A glutamate on a strand of TsaE, a bacterial tRNA threonylcarbamoyladenosine biosynthesis protein, draws side chains from both helices of the 83-residue minibinder we start with. Binding effects here, like the structures behind them, are predicted rather than measured.

The target is: MVKEVTLERLDVFANGLISLLTHKIVLLKGDLGAGKTTLVKAILTALKAIDQVSSPTFGIANEVQLPFETAYHLDLYRIEHSEELVQFGFEEYLYSGSYCFIEWPEIGMAYIPKAHHTIRIETIDATTRKITFI

The starting binder is: MSSLSDEERERRYREVKREFRPLFRALFKRKKRAKKEALRKYKKGKISFKEYIEEVKKISKEYYKRKNKLRKKQKRELAKFKR

A model of the two together, with the target as the first chain:
């Protein structure tokens, strides 16, 4: 699926997207400032997120409480070596059975199961993004 | 250095990672079971939805406290064999 979406309408887009999530692992790709974090938050709101629980200091992984389950929002931007993934327990998140929204997934691709979605966000202009969902 | 070869150092490093993996998994499973029990109490009407949410937040807070302590211990053990 490919759609052009204004930043103002990201919530509407996210509400439509959650019915298409047949896998728990969702990768987010796009340049810095493209809107990856904003879209993840919109998706979590569509999933009825209640609160975010504080993660460890310098939070690579954030835990988000949904009404009846847990979701995770991971940002691997600052990970330089794959060994760091083992140290923070990346596989425990992937195999938790919970939603995992992963920004900057490239360094972790060797660990990511085949059963996942990819969202690519590309900037068209100041207010508009091209969103590809696979 | 005179006590361990590069190959022995690498083997010991991998051994520490392998030894700690089940400990981290056990902490994660403990959190998951506790949250499942809290949800069961809510569904049975023993606690309110607000009380359920407060309980799962407490469970997560304790998990991250214990995970951080365990990660610091692992980091110290790994440092013994890093070049």
């Amino acid at each position: 699926m490919v759609k052009e979406v204004t930043l103002e309408r990201l919530d509407v887009f996210a509400n439509g997207l959650i019915s298409l999530l047949t896998h728990k692992i969702v990768l987010l790709k796009g340049d810095l400032g493209a809107g990856k974090t904003t879209l993840v938050k919109a998706i979590l709101t569509a999933l009825k997120a209640i609160d975010q629980v504080s993660s460890p200091t310098f939070g690579i992984a954030n835990e988000v409480q949904l009404p009846f389950e847990t979701a995770y929002h991971l940002d691997l931007y600052r990970i330089e070596h794959s060994e760091e993934l083992v140290q923070f327990g990346f596989e425990e998140y992937l195999y938790s059975g919970s939603y995992c929204f992963i920004e900057w997934p490239e360094i972790g691709m060797a660990y990511i199961p085949k059963a996942h979605h990819t969202i690519r966000i590309e900037t068209i202009d100041a207010t508009t993004r091209k969103i590809t969902f696979i | 250095m005179s006590s361990l070869s590069d190959e022995e150092r690498e083997r010991r490093y991998r051994e520490v990672k392998r030894e700690f993996r089940p400990l981290f998994r056990a902490l994660f499973k403990r959190k998951k079971r506790a949250k499942k029990e809290a949800l069961r109490k809510y569904k049975k009407g023993k606690i309110s939805f607000k009380e359920y949410i407060e309980e799962v937040k407490k469970i997560s807070k304790e998990y991250y406290k214990r995970k951080n302590k365990l990660r610091k211990k692992q980091k110290r053990e790994l440092a013994k064999f890093k070049r």

That glutamate is the target's Glu63. Each mutant alters the binder and is compared with the parent, the best design so far.

## Mutant 1: S60I

Q: What does S60I do on helix 2?

A: Computed binding goes down sharply. The binder's Ser60 rests against the target's Val53 and hydrogen-bonds to its Glu63, whereas the mutant has no reliable docked arrangement. A larger, wholly nonpolar side chain may fit poorly beside that carboxylate. The parent stays.

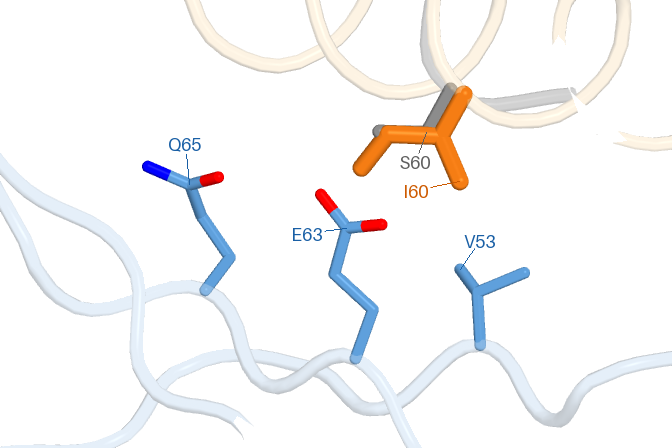
S60I beside target Val53, Glu63 and Gln65, with the old side chain gray, the new one orange and target residues blue. In every panel, a dashed line is a polar contact in that particular model; the description keeps to bonds found in a majority of the models.

## Mutant 2: L39G and K67R

Q: How does L39G on helix 1 fare with K67R on helix 2?

A: The mutant ranks far lower and is dropped. The parent's Leu39 lies against target Phe68, while its Lys67 only grazes target Phe88 and Tyr93. The mutant's placement is uncertain. Glycine removes a hydrophobic side chain and tends to loosen helices, making it the likelier culprit, though neither mutation is tested alone.

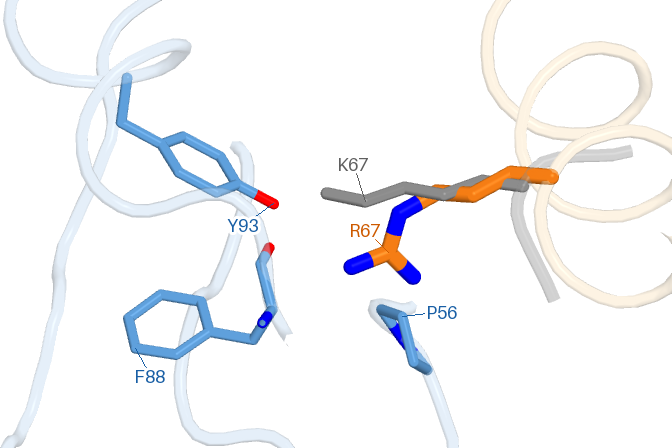
K67R, overlaid on the parent's pose, near target Pro56, Phe88 and Tyr93.

## Mutant 3: K32H and S60H

Q: What about a histidine on each helix, K32H and S60H?

A: Predicted affinity decreases greatly, so the parent stands. Binder Lys32 had hydrogen-bonded to the backbone of target Ser96, and binder Ser60 to target Glu63. No dependable complex emerges afterward. Histidine may lack lysine's reach and crowd serine's spot, but the effects cannot be separated.

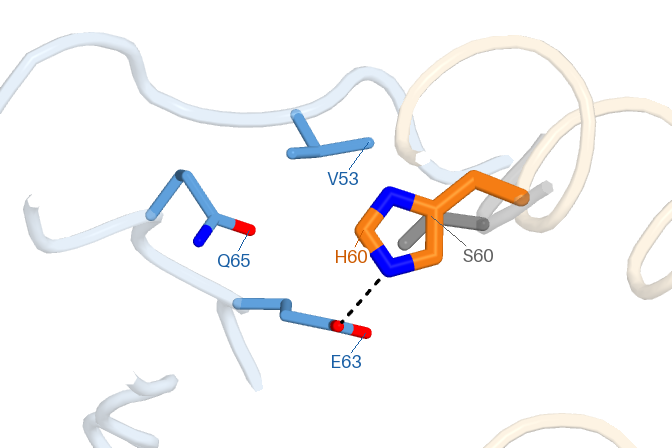
S60H with target Val53, Glu63 and Gln65.

## Mutant 4: K57R

Q: Does exchanging positive side chains on helix 2, with K57R, matter?

A: Computed binding is essentially unchanged, and lysine stays. Binder Lys57 leans on target Asp51 and forms a salt bridge with it. Arginine keeps the bridge without the packing, suggesting that either cation serves about equally.

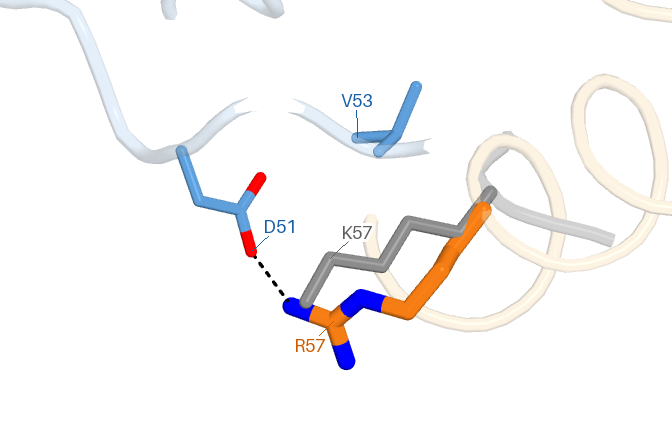
K57R next to target Asp51 and Val53.

## Mutant 5: K57A and Y64K

Q: What follows from K57A and Y64K, both on helix 2?

A: This is a poorer predicted binder and is not kept. Binder Ala57 cannot reach target Asp51. The parent's Tyr64 sits against target Pro56 and Glu63 and hydrogen-bonds to the latter, while its lysine replacement merely brushes target Ser55. Binder Ser60 also loses touch with target Val53. Either mutation could account for the decline.

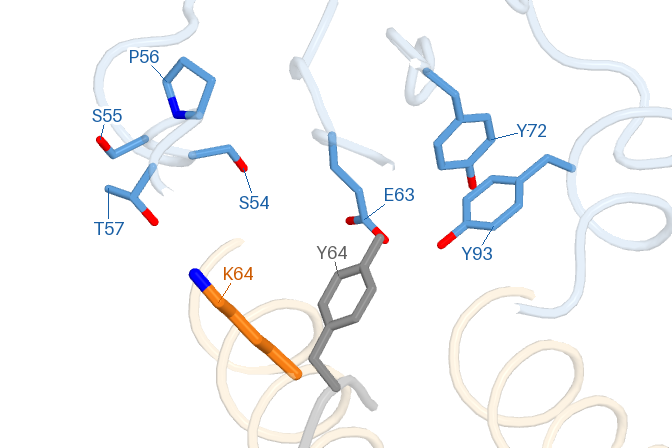
Y64K among target residues including Ser55, Pro56, Glu63 and Tyr93.

## Mutant 6: K17L and Q74R

Q: What happens with K17L on helix 1 and Q74R on helix 2?

A: Predicted affinity increases, and this mutant becomes the parent. Where binder Gln74 only skimmed target Gln87, arginine lies against it and hydrogen-bonds to its backbone. Binder Leu17 lightly touches target Glu83 and Gln87, where lysine had no lasting contact, and binder Arg21 gains a salt bridge to target Glu91. A closer fit along this helical part of the target plausibly helps, with the credit belonging to the pair.

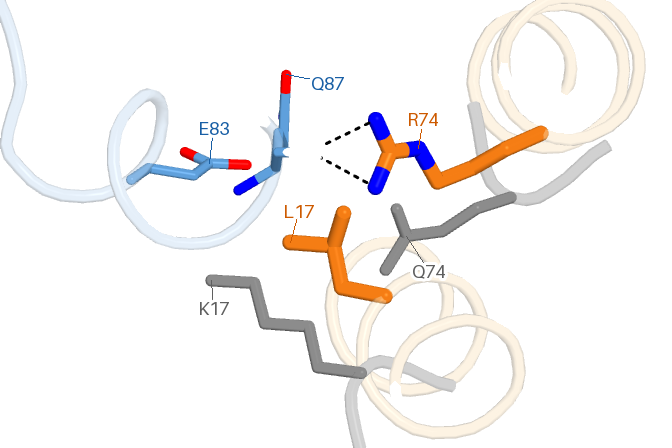
Q74R and K17L with target Glu83 and Gln87.

## Mutant 7: K35Y

Q: How does helix 1 respond to an aromatic ring, K35Y?

A: Computed binding goes down steeply, leaving the parent in place. Binder Lys35 forms a salt bridge with target Glu63 and hydrogen-bonds to target Gln65 and Thr70. With tyrosine, the binder cannot be placed reliably. A bulky neutral ring probably cannot stand in for a flexible, charged amine in this polar cluster.

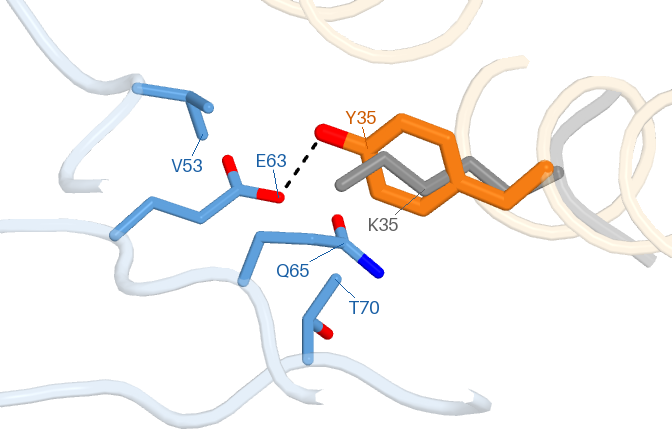
K35Y beside target Val53, Glu63, Gln65 and Thr70.

## Mutant 8: K35H

Q: And a smaller ring at the same position, K35H?

A: It also ranks far lower and is discarded. Again there is no trustworthy bound structure. Histidine is shorter than lysine and mostly uncharged at neutral pH, so both results suggest that the target's Glu63, Gln65 and Thr70 favor reach combined with positive charge.

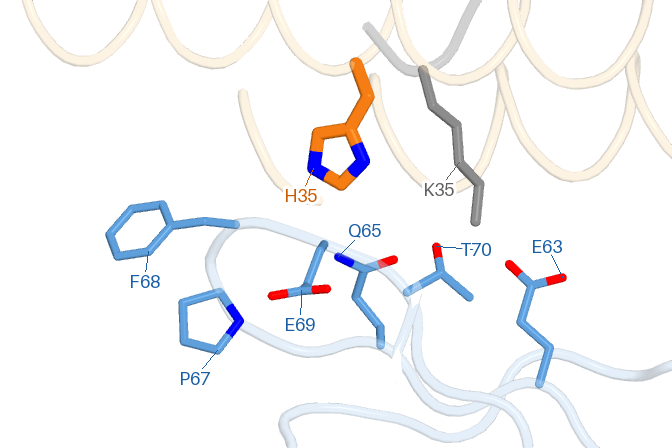
K35H near target Glu63, Gln65, Phe68 and Thr70.

## Mutant 9: K32V and L39A

Q: What comes of shortening two helix 1 side chains with K32V and L39A?

A: The result is a much poorer predicted binder, and the parent remains. Binder Val32 loses the hydrogen bond to target Ser96 and just grazes target Tyr72, while binder Ala39 hardly reaches target Phe68. Other contacts shift: binder Lys43 settles against that phenylalanine, but binder Lys31 and Lys35 lose hydrogen bonds to target Tyr72 and Gln65, respectively. The shorter side chains may seat the helix less well.

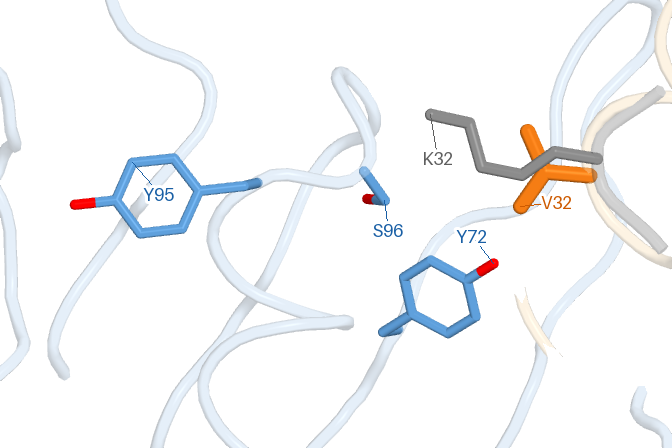
K32V with target Tyr72, Tyr95 and Ser96.

## Mutant 10: S60I and R74L

Q: How does S60I behave alongside R74L, farther along helix 2?

A: Predicted affinity decreases sharply, and neither mutation is kept. Nonpolar side chains cannot supply the parent's hydrogen bonds to target Glu63 and the backbone of target Gln87, and no convincing complex appears. S60I alone was already very costly, so this says little about R74L.

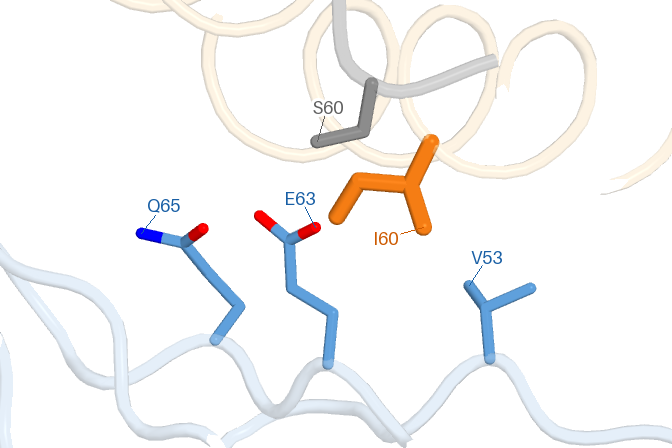
S60I shown with target Val53, Glu63 and Gln65.

## Mutant 11: L17V and L78I

Q: What do the beta-branched swaps L17V and L78I, one per helix, bring?

A: The mutant ranks lower and is set aside. Binder Val17 actually meets target Gln87 more closely than leucine did, while binder position 78 has no stable contact either way. Far off, binder Tyr52 loses its hydrogen bond to the backbone of target Pro67. Local contacts do not explain the decline, though beta-branched residues generally suit helices less well than leucine.

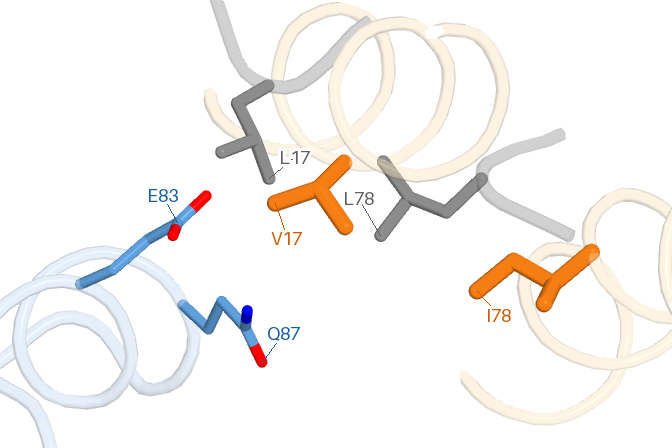
L17V and L78I near target Glu83 and Gln87.

## Mutant 12: Y42L and F49D

Q: What is the effect of Y42L and F49D, flanking the turn between the helices?

A: Computed binding goes down a long way, so the parent holds. Binder Tyr42 and Phe49 both press on target Phe68, and the latter also covers target Ile50 and Pro67. The mutant finds no well-defined pose. Removing aromatic rings and putting a negative charge against this oily patch is a likely cause.

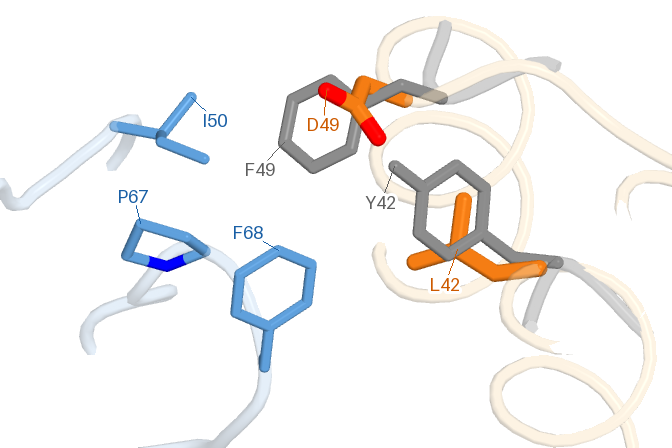
F49D and Y42L, superimposed on the parent's pose, with target Ile50, Pro67 and Phe68.

## Mutant 13: L17M and R21E

Q: Where do L17M and the charge reversal R21E, both on helix 1, lead?

A: Predicted affinity stays about level, and the parent is retained. Binder Met17 rests on target Gln87 more fully than leucine, while binder Glu21 gives up the salt bridge to target Glu91. Either the changes offset each other or that bridge contributes little.

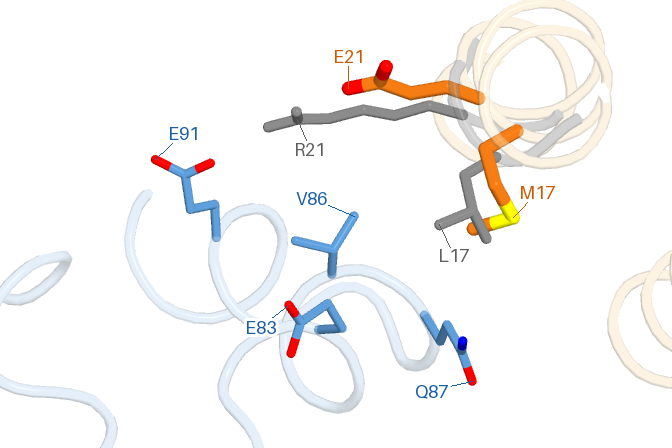
L17M and R21E beside target Glu83, Val86, Gln87 and Glu91.

## Mutant 14: F28W and Y64G

Q: What if F28W enlarges a ring on helix 1 while Y64G removes one from helix 2?

A: This mutant ranks far lower and goes no further. Binder Phe28 nestles among target Tyr72, Glu92, Tyr93 and Ser96, of which tryptophan retains only Ser96. Binder Gly64 loses the packing and hydrogen bond with target Glu63. New contacts from binder Leu17 to target Val86 and binder Leu78 to target Gln87 apparently cannot make up for these central losses.

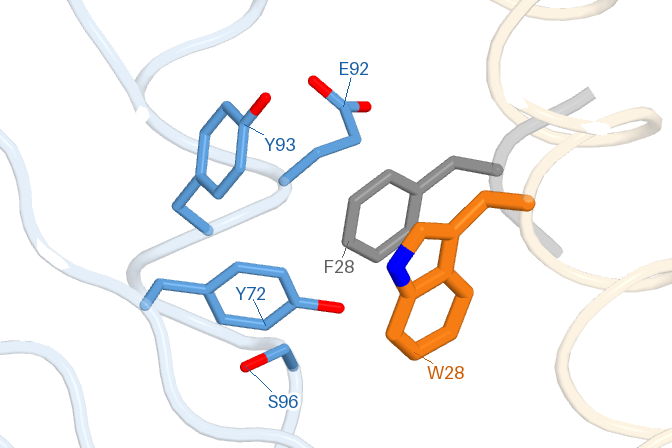
F28W among target Tyr72, Glu92, Tyr93 and Ser96.

## Mutant 15: R71E

Q: What does reversing a helix 2 charge with R71E do?

A: Computed binding goes up, giving a new parent. The contacts do not explain it: neither side chain steadily touches the target, and the binder loses both Arg21's salt bridge to target Glu91 and Lys67's hydrogen bond to target Tyr93. Glutamate might ease repulsion within this helix, which is rich in lysine and arginine.

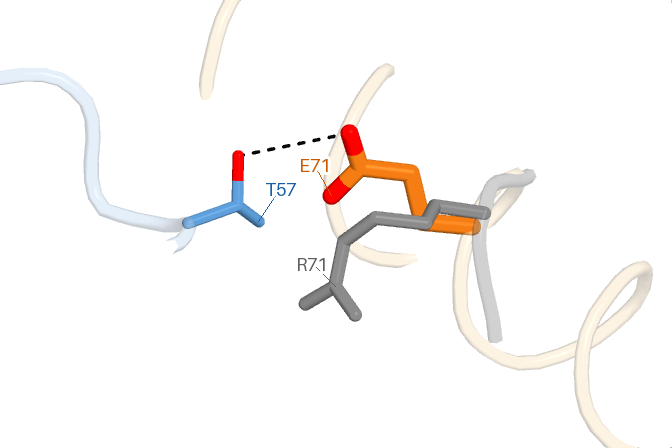
R71E with target Thr57.

## Mutant 16: K57M and S60T

Q: How do K57M and S60T, a turn apart on helix 2, fare together?

A: They make a better predicted binder, and both are carried forward. Binder Met57 trades the salt bridge for broader packing across target Asp51, Gln52 and Gln65. Binder Thr60 fits against target Val53 and Glu63 without serine's hydrogen bond. Elsewhere, the binder's Arg21, Lys32 and Lys61 pick up contacts with the target's Glu91, Ser96 and Val53, respectively.

Neither mutation is isolated, but serine's hydrogen bond looks dispensable. Threonine may be tolerated where isoleucine is not because it is smaller and still polar.

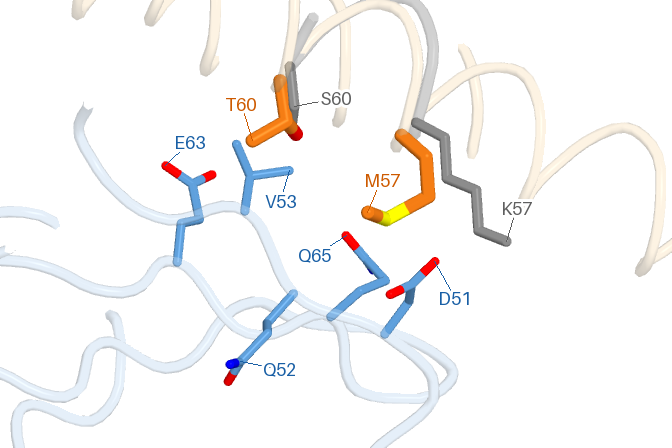
K57M and S60T alongside target Asp51, Gln52, Val53, Glu63 and Gln65.

## Mutant 17: F28R and L78Y

Q: What results from F28R on helix 1 with L78Y on helix 2?

A: Predicted affinity decreases greatly, and the parent stays. Binder Arg28 forms a salt bridge with target Glu92 but abandons target Tyr72, Tyr93 and Ser96. Binder Tyr78 leans on target Gln87, which leucine only brushed, while binder Leu17 lets go of it. Salt bridges from binder Arg21 and Arg25 to target Glu91 and Glu92 also vanish. The new charge pair seems a poor exchange for aromatic packing.

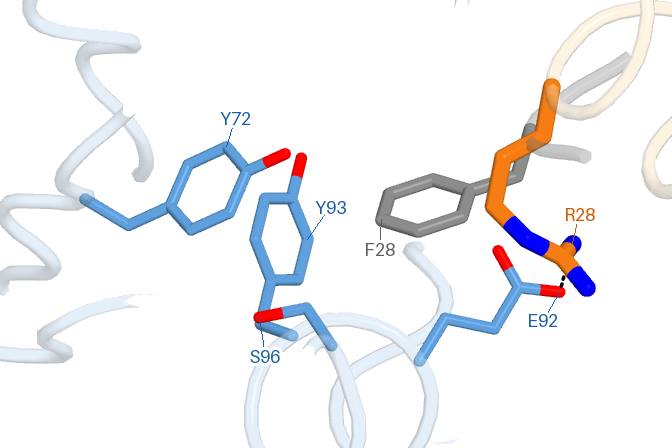
F28R beside target Tyr72, Glu92, Tyr93 and Ser96.

## Mutant 18: F28H and N68F

Q: What about F28H on helix 1 with N68F on helix 2?

A: The mutant ranks lower and is not adopted. Of phenylalanine's partners, binder His28 keeps only target Glu92, and binder Phe68 touches target Pro56 as asparagine did. The binder also loses Leu17's contact with target Gln87 and Lys67's hydrogen bond to target Tyr93. The smaller, more polar ring probably covers the target's tyrosines less well.

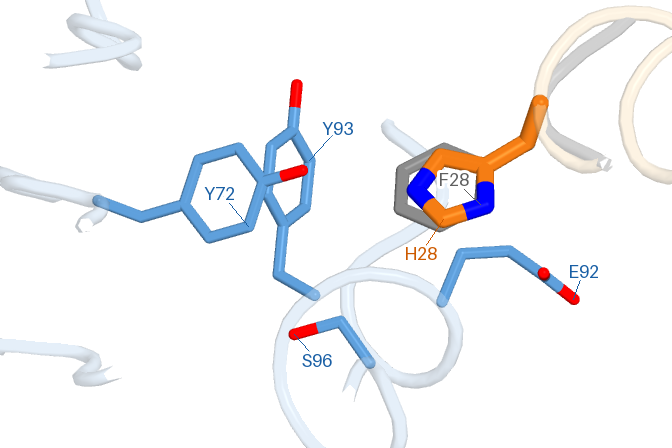
F28H with target Tyr72, Glu92, Tyr93 and Ser96.

## The resulting design

Mutant 16 is the best overall. It carries K17L, K57M, S60T, R71E and Q74R, ranks far higher than the start and has a confidently predicted interface.

Its sequence is: MSSLSDEERERRYREVLREFRPLFRALFKRKKRAKKEALRKYKKGKISFKEYIEEVMKITKEYYKRKNKLEKKRKRELAKFKR

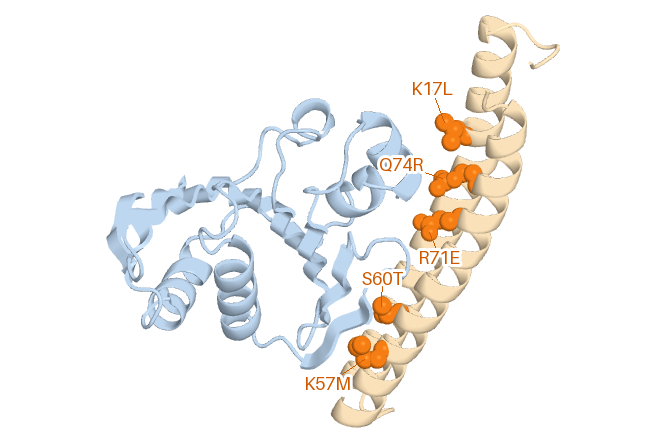
The whole final complex, with the target pale blue, the binder pale orange and side chains that differ from the start as orange spheres.

## What TsaE wants from a binder

Around the target's Glu63, the predictions favor a long, positive lysine at binder position 35, a small serine or threonine at 60, and a tyrosine at 64 that both packs and hydrogen-bonds.

They also favor hydrophobic cover: binder Leu39, Tyr42 and Phe49 around target Phe68, and binder Phe28 against target Tyr72 and Tyr93. Every replacement of Phe28 loses those tyrosines, although the evidence for these positions, as for Tyr64, comes from paired mutations.

Toward the target's Gln87, the favored binder combination is arginine at 74 with leucine at 17, or possibly methionine. Binder position 57 accepts long side chains, charged or not, and glutamate is preferred to arginine at 71 despite making no lasting contact.

The predictions argue against rings at binder position 35, bulk at 60, and shrinking or charging the side chains around target Phe68. More tentatively, they discourage shortening binder Lys32 or placing glycine in the contact helices.